Sixteen Variants of a Minibinder for an Archaeal Phosphoesterase

The target is a phosphoesterase from the archaeon Hadesarchaea, and the binder is a minibinder of 79 residues.

Target sequence: MRIGLIADVHGNLSAFRAVMREMPRVEKIFCAGDLVGMCVRPKQVVRLVKRKKISCVLGDCDLAVITGSFERLSEEFKTACAWTRAKLDDETMKFLRGLPKKIETKIGGFKIMVVHGSPSDALYGRVSPEMPNESLSKILADVDADIVIIGHTHLQFFKMFFGKLVINPGSVGHPKDRNPNAGFAVLDLRGENPRVEIKRVKYPVEEEISLMKKESLPSSLASRLLYGW

Starting binder sequence: MFEPDEATVERRVYRYGGVTLILDLQYDPGTRRAWTLLVRQAAGSSTITATQTKLPVTTEDAARAEAARRFEEAKRALQ

The predicted pose of the binder on its target:
Amino acid sequence: MRIGLIADVHGNLSAFRAVMREMPRVEKIFCAGDLVGMCVRPKQVVRLVKRKKISCVLGDCDLAVITGSFERLSEEFKTACAWTRAKLDDETMKFLRGLPKKIETKIGGFKIMVVHGSPSDALYGRVSPEMPNESLSKILADVDADIVIIGHTHLQFFKMFFGKLVINPGSVGHPKDRNPNAGFAVLDLRGENPRVEIKRVKYPVEEEISLMKKESLPSSLASRLLYGW
Amino acid sequence: MFEPDEATVERRVYRYGGVTLILDLQYDPGTRRAWTLLVRQAAGSSTITATQTKLPVTTEDAARAEAARRFEEAKRALQ
């Protein structure tokens, strides 16, 4: 069974479409949260998630949009999330409110957990590729899963740790590793060992930037998209 | 991106025909005492594939011997 992995879409429909076009045939897609917050096509992102039956968890930007509480965000992201909240219809808001903080399932004999941040802090936990193994071991100590899928940091990586496989597929909509191409991953469970393929896809970023300018969002967000900041 | 992490005890890098193959013999620093081989392949800048395999060994000497066989196999397959 092959599984598509995405995260941190952030309303970036151009990137999301490019990822879906490049994604191989998979039996399931998980999203580690942050469907909305930044780019200006959040309703269309949610519509595509629903049409493709993508299983999503709640991210911190999704929650900010739901609640209208932006105090944890930088000023530019406050502006983008406030814009998003003002533009979403009731159907899309209902979908976001229904997102679980965690998915736990079993596929191909593997226990899989999906959370946005970390197992110990589903919305705000940060697990980075540079994290010391001792810190990671504390986060994973009580986790009953073989494979842990996360987002939040927008940093694409995977790591084997104490018999657990931790995967961040990177950000579809807002990579932060100085590579502006949209990130995703494929998890292949057909063989004896899990195989991870991490991928980057070029997309027409100028399309999203043009739309963000029309909505008068901060120009610094355009720079973030262009340079993977 | 391809920097060895603290679990890596031995690395090989092979380059042929625009493909870079990186093999890391790793030891799980926890209580599992698991030896793994992490194989990463990059072709260009847009796709990195990776496979992590638990090796059927329990000692460092056996792990290094098993890794040596797999390093040579991967080198030959790349060429």
């Amino acid at each position: 069974m092959r599984i598509g992995l995405i995260a941190d879409v952030h309303g970036n429909l151009s990137a999301f479409r490019a990822v879906m076009r490049e994604m191989p045939r998979v039996e399931k897609i998980f999203c580690a949260g942050d469907l909305v917050g930044m780019c200006v096509r959040p309703k269309q992102v949610v519509r595509l998630v629903k049409r493709k039956k993508i299983s999503c968890v709640l991210g911190d930007c999704d929650l900010a949009v739901i609640t209208g509480s932006f105090e944890r965000l930088s000023e530019e992201f406050k502006t983008a999330c406030a814009w998003t909240r003002a533009k979403l219809d009731d159907e899309t808001m209902k979908f976001l409110r229904g997102l679980p903080k965690k998915i736990e399932t079993k596929i191909g004999g593997f226990k899989i957990m999906v959370v946005h941040g970390s197992p110990s802090d589903a919305l705000y936990g940060r697990v980075s590729p540079e994290m010391p193994n001792e810190s990671l071991s504390k986060i994973l100590a009580d986790v009953d899963a073989d494979i842990v899928i996360i987002g939040h940091t927008h940093l694409q990586f995977f790591k084997m740790f104490f018999g657990k496989l931790v995967i961040n597929p990177g950000s579809v909509g807002h990579p932060k590793d100085r590579n502006p191409n949209a990130g995703f991953a494929v998890l292949d469970l057909r063989g004896e060992n899990p195989r991870v393929e991490i991928k980057r896809v070029k997309y027409p970023v100028e399309e999203e930037i043009s739309l963000m300018k029309k909505e008068s969002l901060p120009s610094s967000l355009a720079s973030r998209l262009l340079y993977g900041w | 991106m391809f920097e060895p992490d603290e679990a890596t005890v031995e690395r090989r890098v092979y380059r042929y025909g625009g493909v870079t193959l990186i093999l890391d013999l790793q030891y799980d620093p926890g209580t599992r005492r698991a030896w793994t081989l992490l194989v990463r392949q990059a072709a260009g800048s847009s796709t990195i594939t990776a496979t992590q395999t638990k090796l059927p060994v329990t000692t460092e000497d056996a792990a290094r011997a098993e890794a040596a066989r797999r390093f040579e196999e991967a080198k030959r397959a790349l060429q």

Every structure and every effect on binding described here was computed rather than measured, so even the plausible ones remain predictions.

The first variant carried T53I, in the binder's fourth strand. It scored about level with the starting design, so the start remained the current lead. T53 had packed against the target's N193, whereas I53 made only marginal contact with it. Elsewhere, the binder's T49 gained a hydrogen bond to the target's R195. The small loss and the small gain may have offset each other.

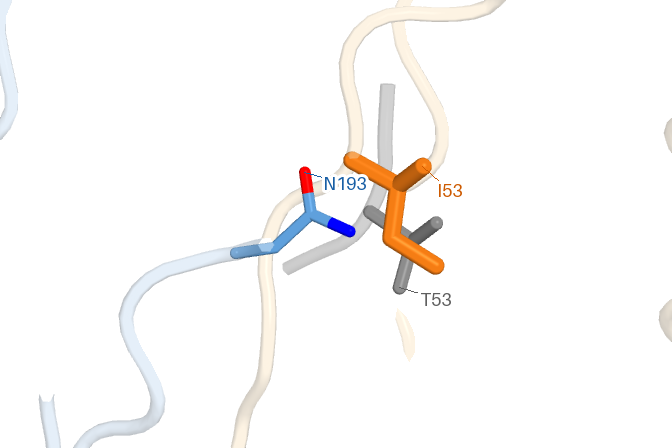
Close-up of T53I beside the target's N193, with the old side chain in gray, the new one in orange and the target in blue. Only one of the repeated predictions is pictured each time, with dashes for its possible hydrogen bonds; a bond that most other predictions lack is treated as absent in the text.

Next came D28F, in the binder's second strand. This substitution was expected to hurt binding, and the lead did not change. D28 had used its side chain to hydrogen-bond to the backbone of the target's F162, and it also packed against that residue. The model could not place F28 with confidence, so there were no new contacts to read. One likely reason is that phenylalanine's side chain cannot form the hydrogen bond that aspartate made.

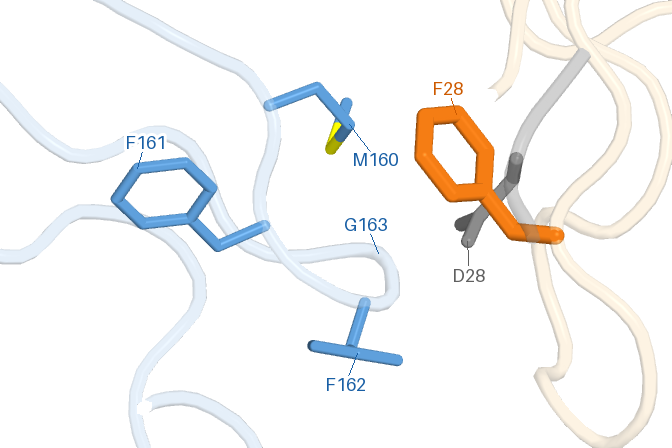
Close-up of D28F, with the target's M160, F161, F162 and G163.

The next variant combined T51V/Q52R, two neighbors in the fourth strand. Together they were computed to be unfavorable, and the starting design stayed in the lead. T51 had packed on the target's R195, and Q52 on the target's M160. The variant had no reliable predicted placement, so its contacts could not be compared. Arginine would bring a charge to a spot beside a nonpolar methionine, which may have counted against it, but the pair cannot be split into separate effects.

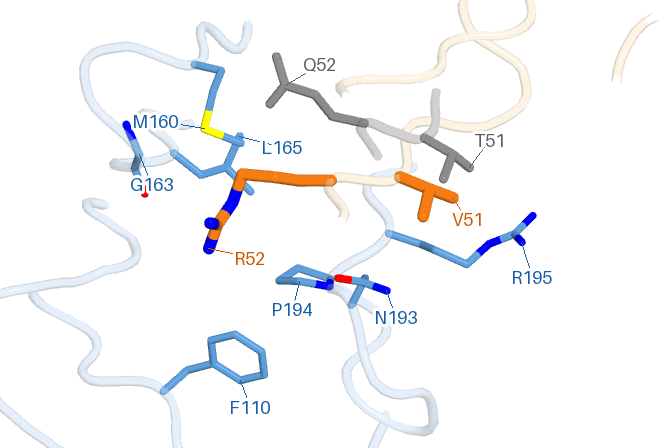
Close-up of Q52R and T51V, with target residues including M160, G163, P194 and R195.

D5V/E6K then changed two adjacent loop residues near the start of the binder. The variant scored below the current lead and was not kept. D5 had been only just within reach of the target's K159. E6 had done more: it packed against the target's N133 and hydrogen-bonded to both its side chain and its backbone. No dependable pose emerged for the variant. The pair removed two negative charges and added a positive one near a target lysine, a plausible reason for the drop, though either substitution could have been responsible.

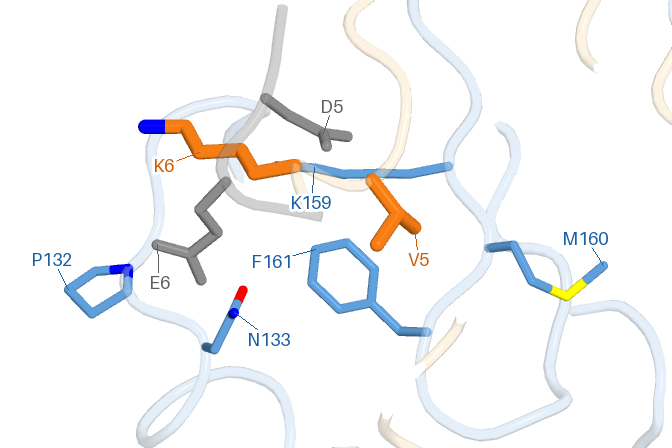
Close-up of E6K and D5V, with target residues including N133, K159 and M160.

G30A added a single methyl group in the loop between the binder's second and third strands. It was expected to hurt, and G30 stayed. This residue had only grazed the target's F162, and the variant's pose was too uncertain to interpret. The contacts do not explain the result.

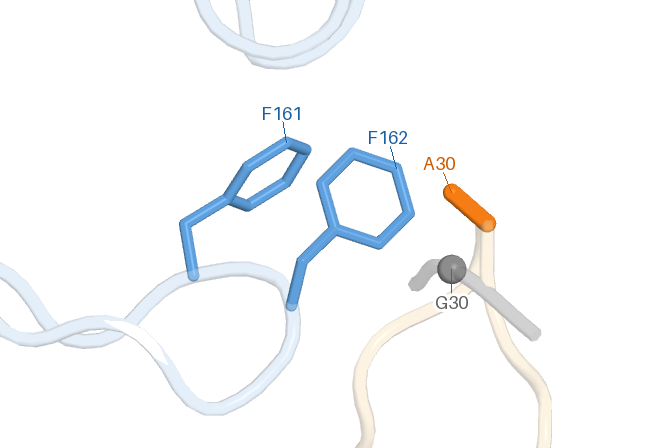
Close-up of G30A, with the target's F161 and F162.

E6D/I48M paired a loop substitution with one in the fourth strand. It was computed to be strongly favorable and became the current lead, so D6 and M48 were both carried forward. D6 still packed on the target's N133 and hydrogen-bonded to its side chain, but the bond to that residue's backbone was gone. At position 48, the backbone hydrogen bond with the target's I198 survived, and the methionine side chain now packed on the target's F158 and I198. The binder also shifted in its predicted pose: A7 came to pack on the target's F162, while Q26 packed on M160 and hydrogen-bonded to its backbone. A long, nonpolar methionine plausibly suits F158 and I198, but this variant alone cannot divide the gain between the two substitutions.

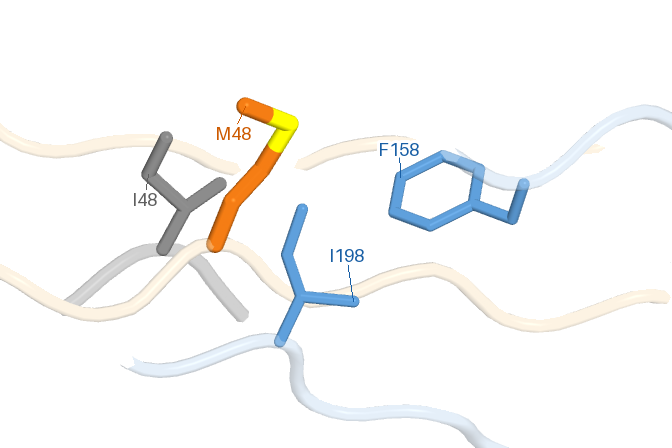
Close-up of I48M, with the target's F158 and I198.

D6V/A50G was tried on this new lead. It scored far below it, and neither substitution was kept. D6 had been packing on and hydrogen-bonding to the target's N133. A50, in the fourth strand, had packed on the target's F158, while its backbone hydrogen-bonded with that of V196. The variant could not be positioned with confidence. Valine cannot replace the hydrogen bond from D6, and glycine has no side chain to cover F158, so either change could have contributed.

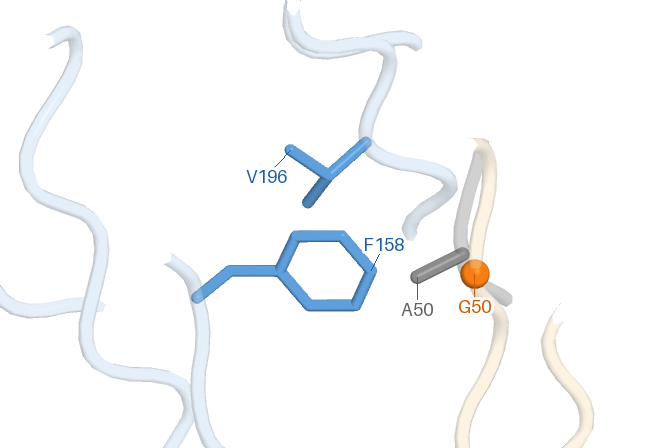
Close-up of A50G, with the target's F158 and V196.

D5E kept the negative charge at position 5 but lengthened the side chain. It was expected to hurt badly, so D5 remained. In the current lead, D5 formed a salt bridge with the target's K159; E5 held no stable contact with the target. The binder's S46 also lost its hydrogen bond to the backbone of the target's R200. Since the charge was unchanged, the extra length is the likelier problem.

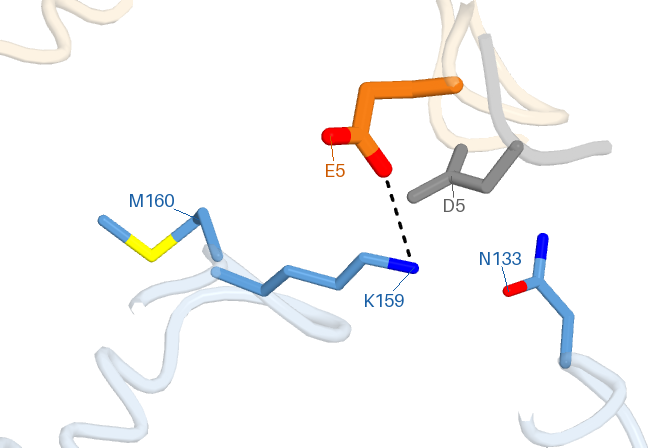
Close-up of D5E, with the target's N133, K159 and M160.

M48Q tested position 48 on its own. It was computed to be strongly unfavorable, and M48 was retained. The methionine's packing on the target's F158 and I198 disappeared, along with the backbone hydrogen bond to I198, leaving Q48 with only a slight touch on I198. The pose shifted too, and three contacts made elsewhere were lost: D5 with K159, A7 with F162, and the hydrogen bond from Q26 to the backbone of M160. Glutamine's polar end is probably a poorer match than methionine for these nonpolar target residues.

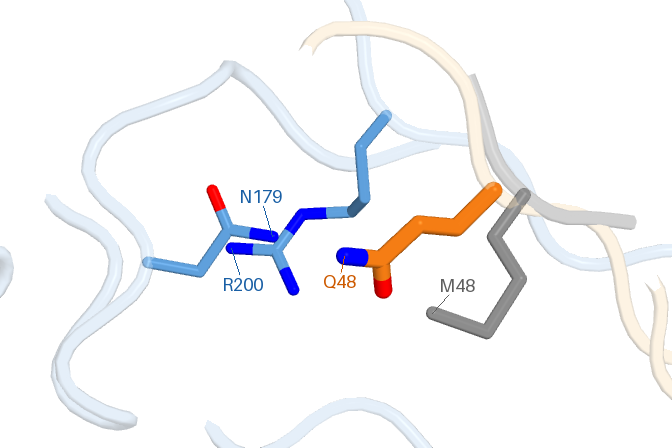
Close-up of M48Q, with the old binder laid onto the new pose, near the target's N179 and R200.

D28G removed the side chain at position 28. The variant scored far below the current lead, so D28 stayed. In this lead, D28 packed on the target's F162. Glycine has no side chain with which to do that, which may explain part of the drop, although the variant's own pose was too uncertain to confirm it.

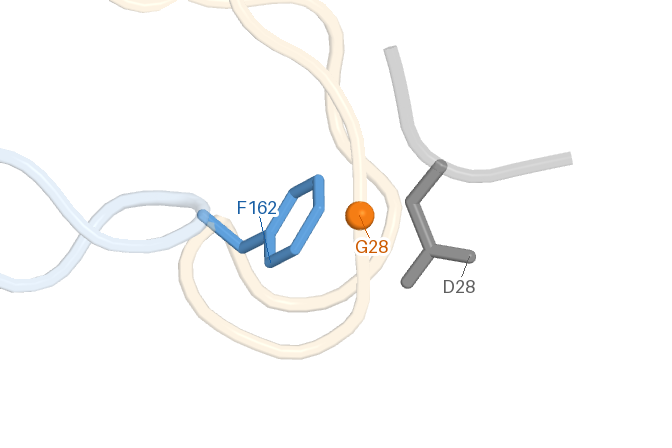
Close-up of D28G, laid onto the earlier design's pose, with the target's F162.

Y27K/A50P joined substitutions in the second and fourth strands. The pair was expected to be severely damaging and was not adopted. Y27 had only brushed the target's F162, whereas A50 packed on F158 and shared a backbone hydrogen bond with V196. No trustworthy placement was found for the variant. Proline tends to disrupt strand pairing, so A50P is a reasonable suspect, but Y27K was not tested separately.

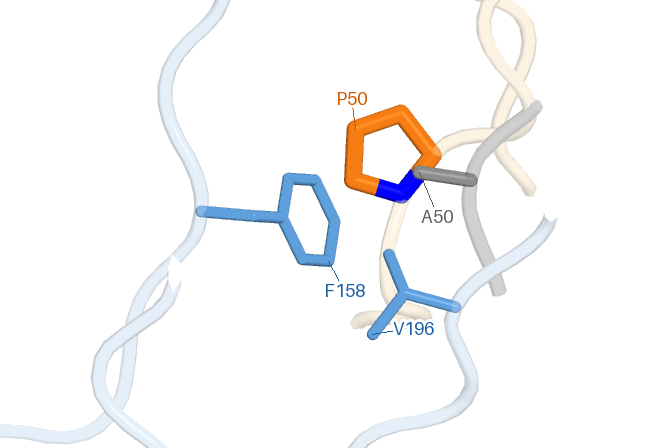
Close-up of A50P, laid onto the earlier design's pose, with the target's F158 and V196.

D6E/Q52E restored the original glutamate at position 6 and put another at position 52. This variant was computed to be far less favorable than the current lead, which stood unchanged. D6 had been in contact with N133. Q52 had packed on the target's M160 and G163, hydrogen-bonded to the backbone of G163 through its side chain, and paired with P194 through its backbone. The new pose was not reliable enough to show what replaced these contacts. A charge beside M160 may again have been unwelcome, but the two effects cannot be separated.

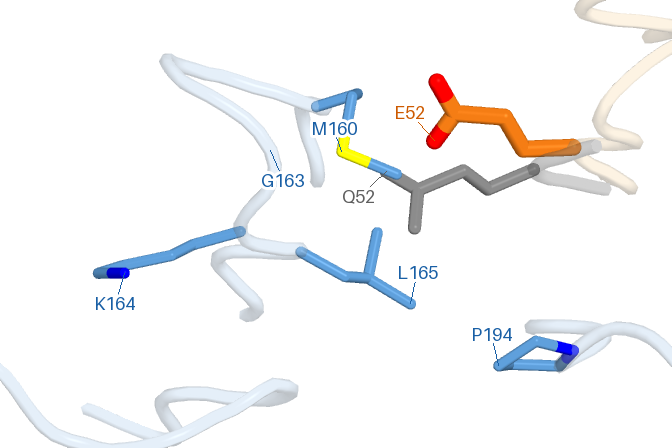
Close-up of Q52E, with the target's M160, G163, K164, L165 and P194.

Y27F removed only the tyrosine's hydroxyl group. It scored about the same as the current lead and was not carried forward. Both side chains made no more than marginal contact with the target's F162. Other contacts vanished, however: the salt bridge from D5 to K159, the hydrogen bond from Q26 to the backbone of M160, and the packing of W35 on M160. The contacts do not explain why those losses left the score nearly unchanged.

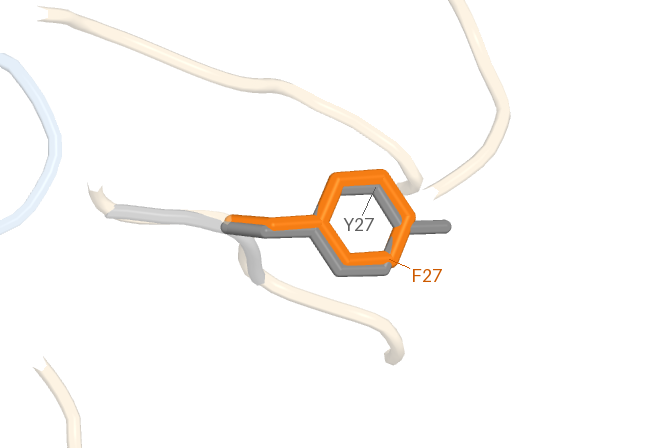
Close-up of Y27F, where no target residue is near enough to be drawn.

Q52M placed a nonpolar side chain at position 52. It was expected to help and became the current lead, now carrying D6, M48 and M52. The glutamine's hydrogen bond to the backbone of G163 was lost, but the backbone bond with P194 remained. M52 packed on the target's M160, G163, K164, L165 and P194, a wider set than Q52 had reached. T47 lost its packing on K199. The broader nonpolar contact probably outweighed the lost hydrogen bond.

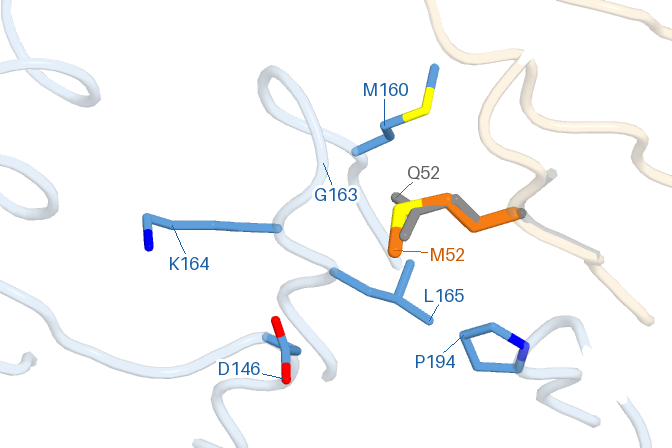
Close-up of Q52M, with target residues including M160, G163, K164, L165 and P194.

D6E/T49F was made on that lead. It scored far below it, and both original residues stayed. D6 had packed on the target's N133, while E6 hydrogen-bonded to it. T49 had packed on the target's R195 and E197; F49 packed on E197 and K199 instead, in a different overall pose. A large aromatic side chain may suit these charged neighbors poorly, but the shared change at position 6 leaves the cause open.

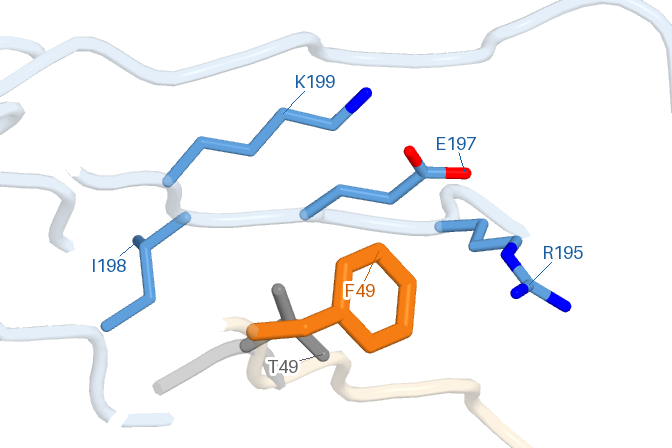
Close-up of T49F, with the old binder laid onto the new pose, beside the target's R195, E197, I198 and K199.

Q26L replaced a polar side chain in the second strand with a nonpolar one. It was computed to be strongly unfavorable, so Q26 was kept. Q26 had hydrogen-bonded to the backbones of the target's M160 and F162 and packed on both residues. L26 packed only on M160. D5 also lost its salt bridge with K159, M52 lost its contact with K164, and T47 moved from E197 to K199. Leucine's inability to form those side-chain hydrogen bonds is the likeliest reason.

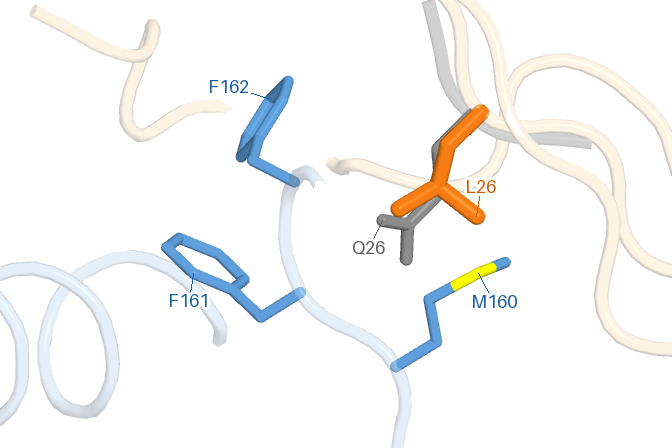
Close-up of Q26L, with the target's M160, F161 and F162.

The best design overall was the Q52M variant, which differs from the start by E6D/I48M/Q52M and is predicted to bind far better.

Final binder sequence: MFEPDDATVERRVYRYGGVTLILDLQYDPGTRRAWTLLVRQAAGSSTMTATMTKLPVTTEDAARAEAARRFEEAKRALQ

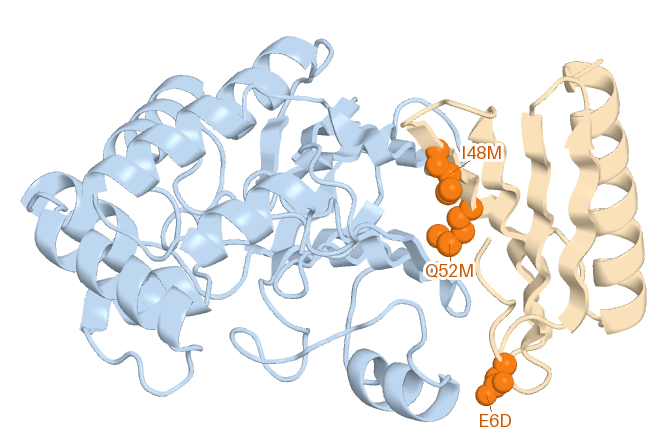
The whole final complex, with the target in pale blue, the binder in pale orange, and the side chains that differ from the start as orange spheres.

Taken together, the predictions favor a binder whose fourth strand pairs with the target's backbone at P194, V196 and I198 while its side chains cover the nonpolar residues nearby. Position 48 wants methionine against F158 and I198; glutamine scored far lower there. Position 52 also favors methionine, over glutamine, and both charged replacements appeared in losing pairs. At position 50, small alanine fits beside F158; glycine and proline fared badly, though only in combination with other changes.

The second strand needs polar side chains at two points. Q26 should keep its hydrogen bonds to the backbones of M160 and F162, and D28 should stay beside F162, since neither phenylalanine nor glycine replaced it well. In the loop, aspartate at position 5 suits K159 better than the longer glutamate. Aspartate at position 6 sits well against N133, but its own contribution was never isolated. Threonine is the safer choice at position 49, with the same caution. Position 53 tolerated isoleucine and position 27 tolerated phenylalanine, with no clear gain from either, while G30 is best left alone even though its contacts do not show why.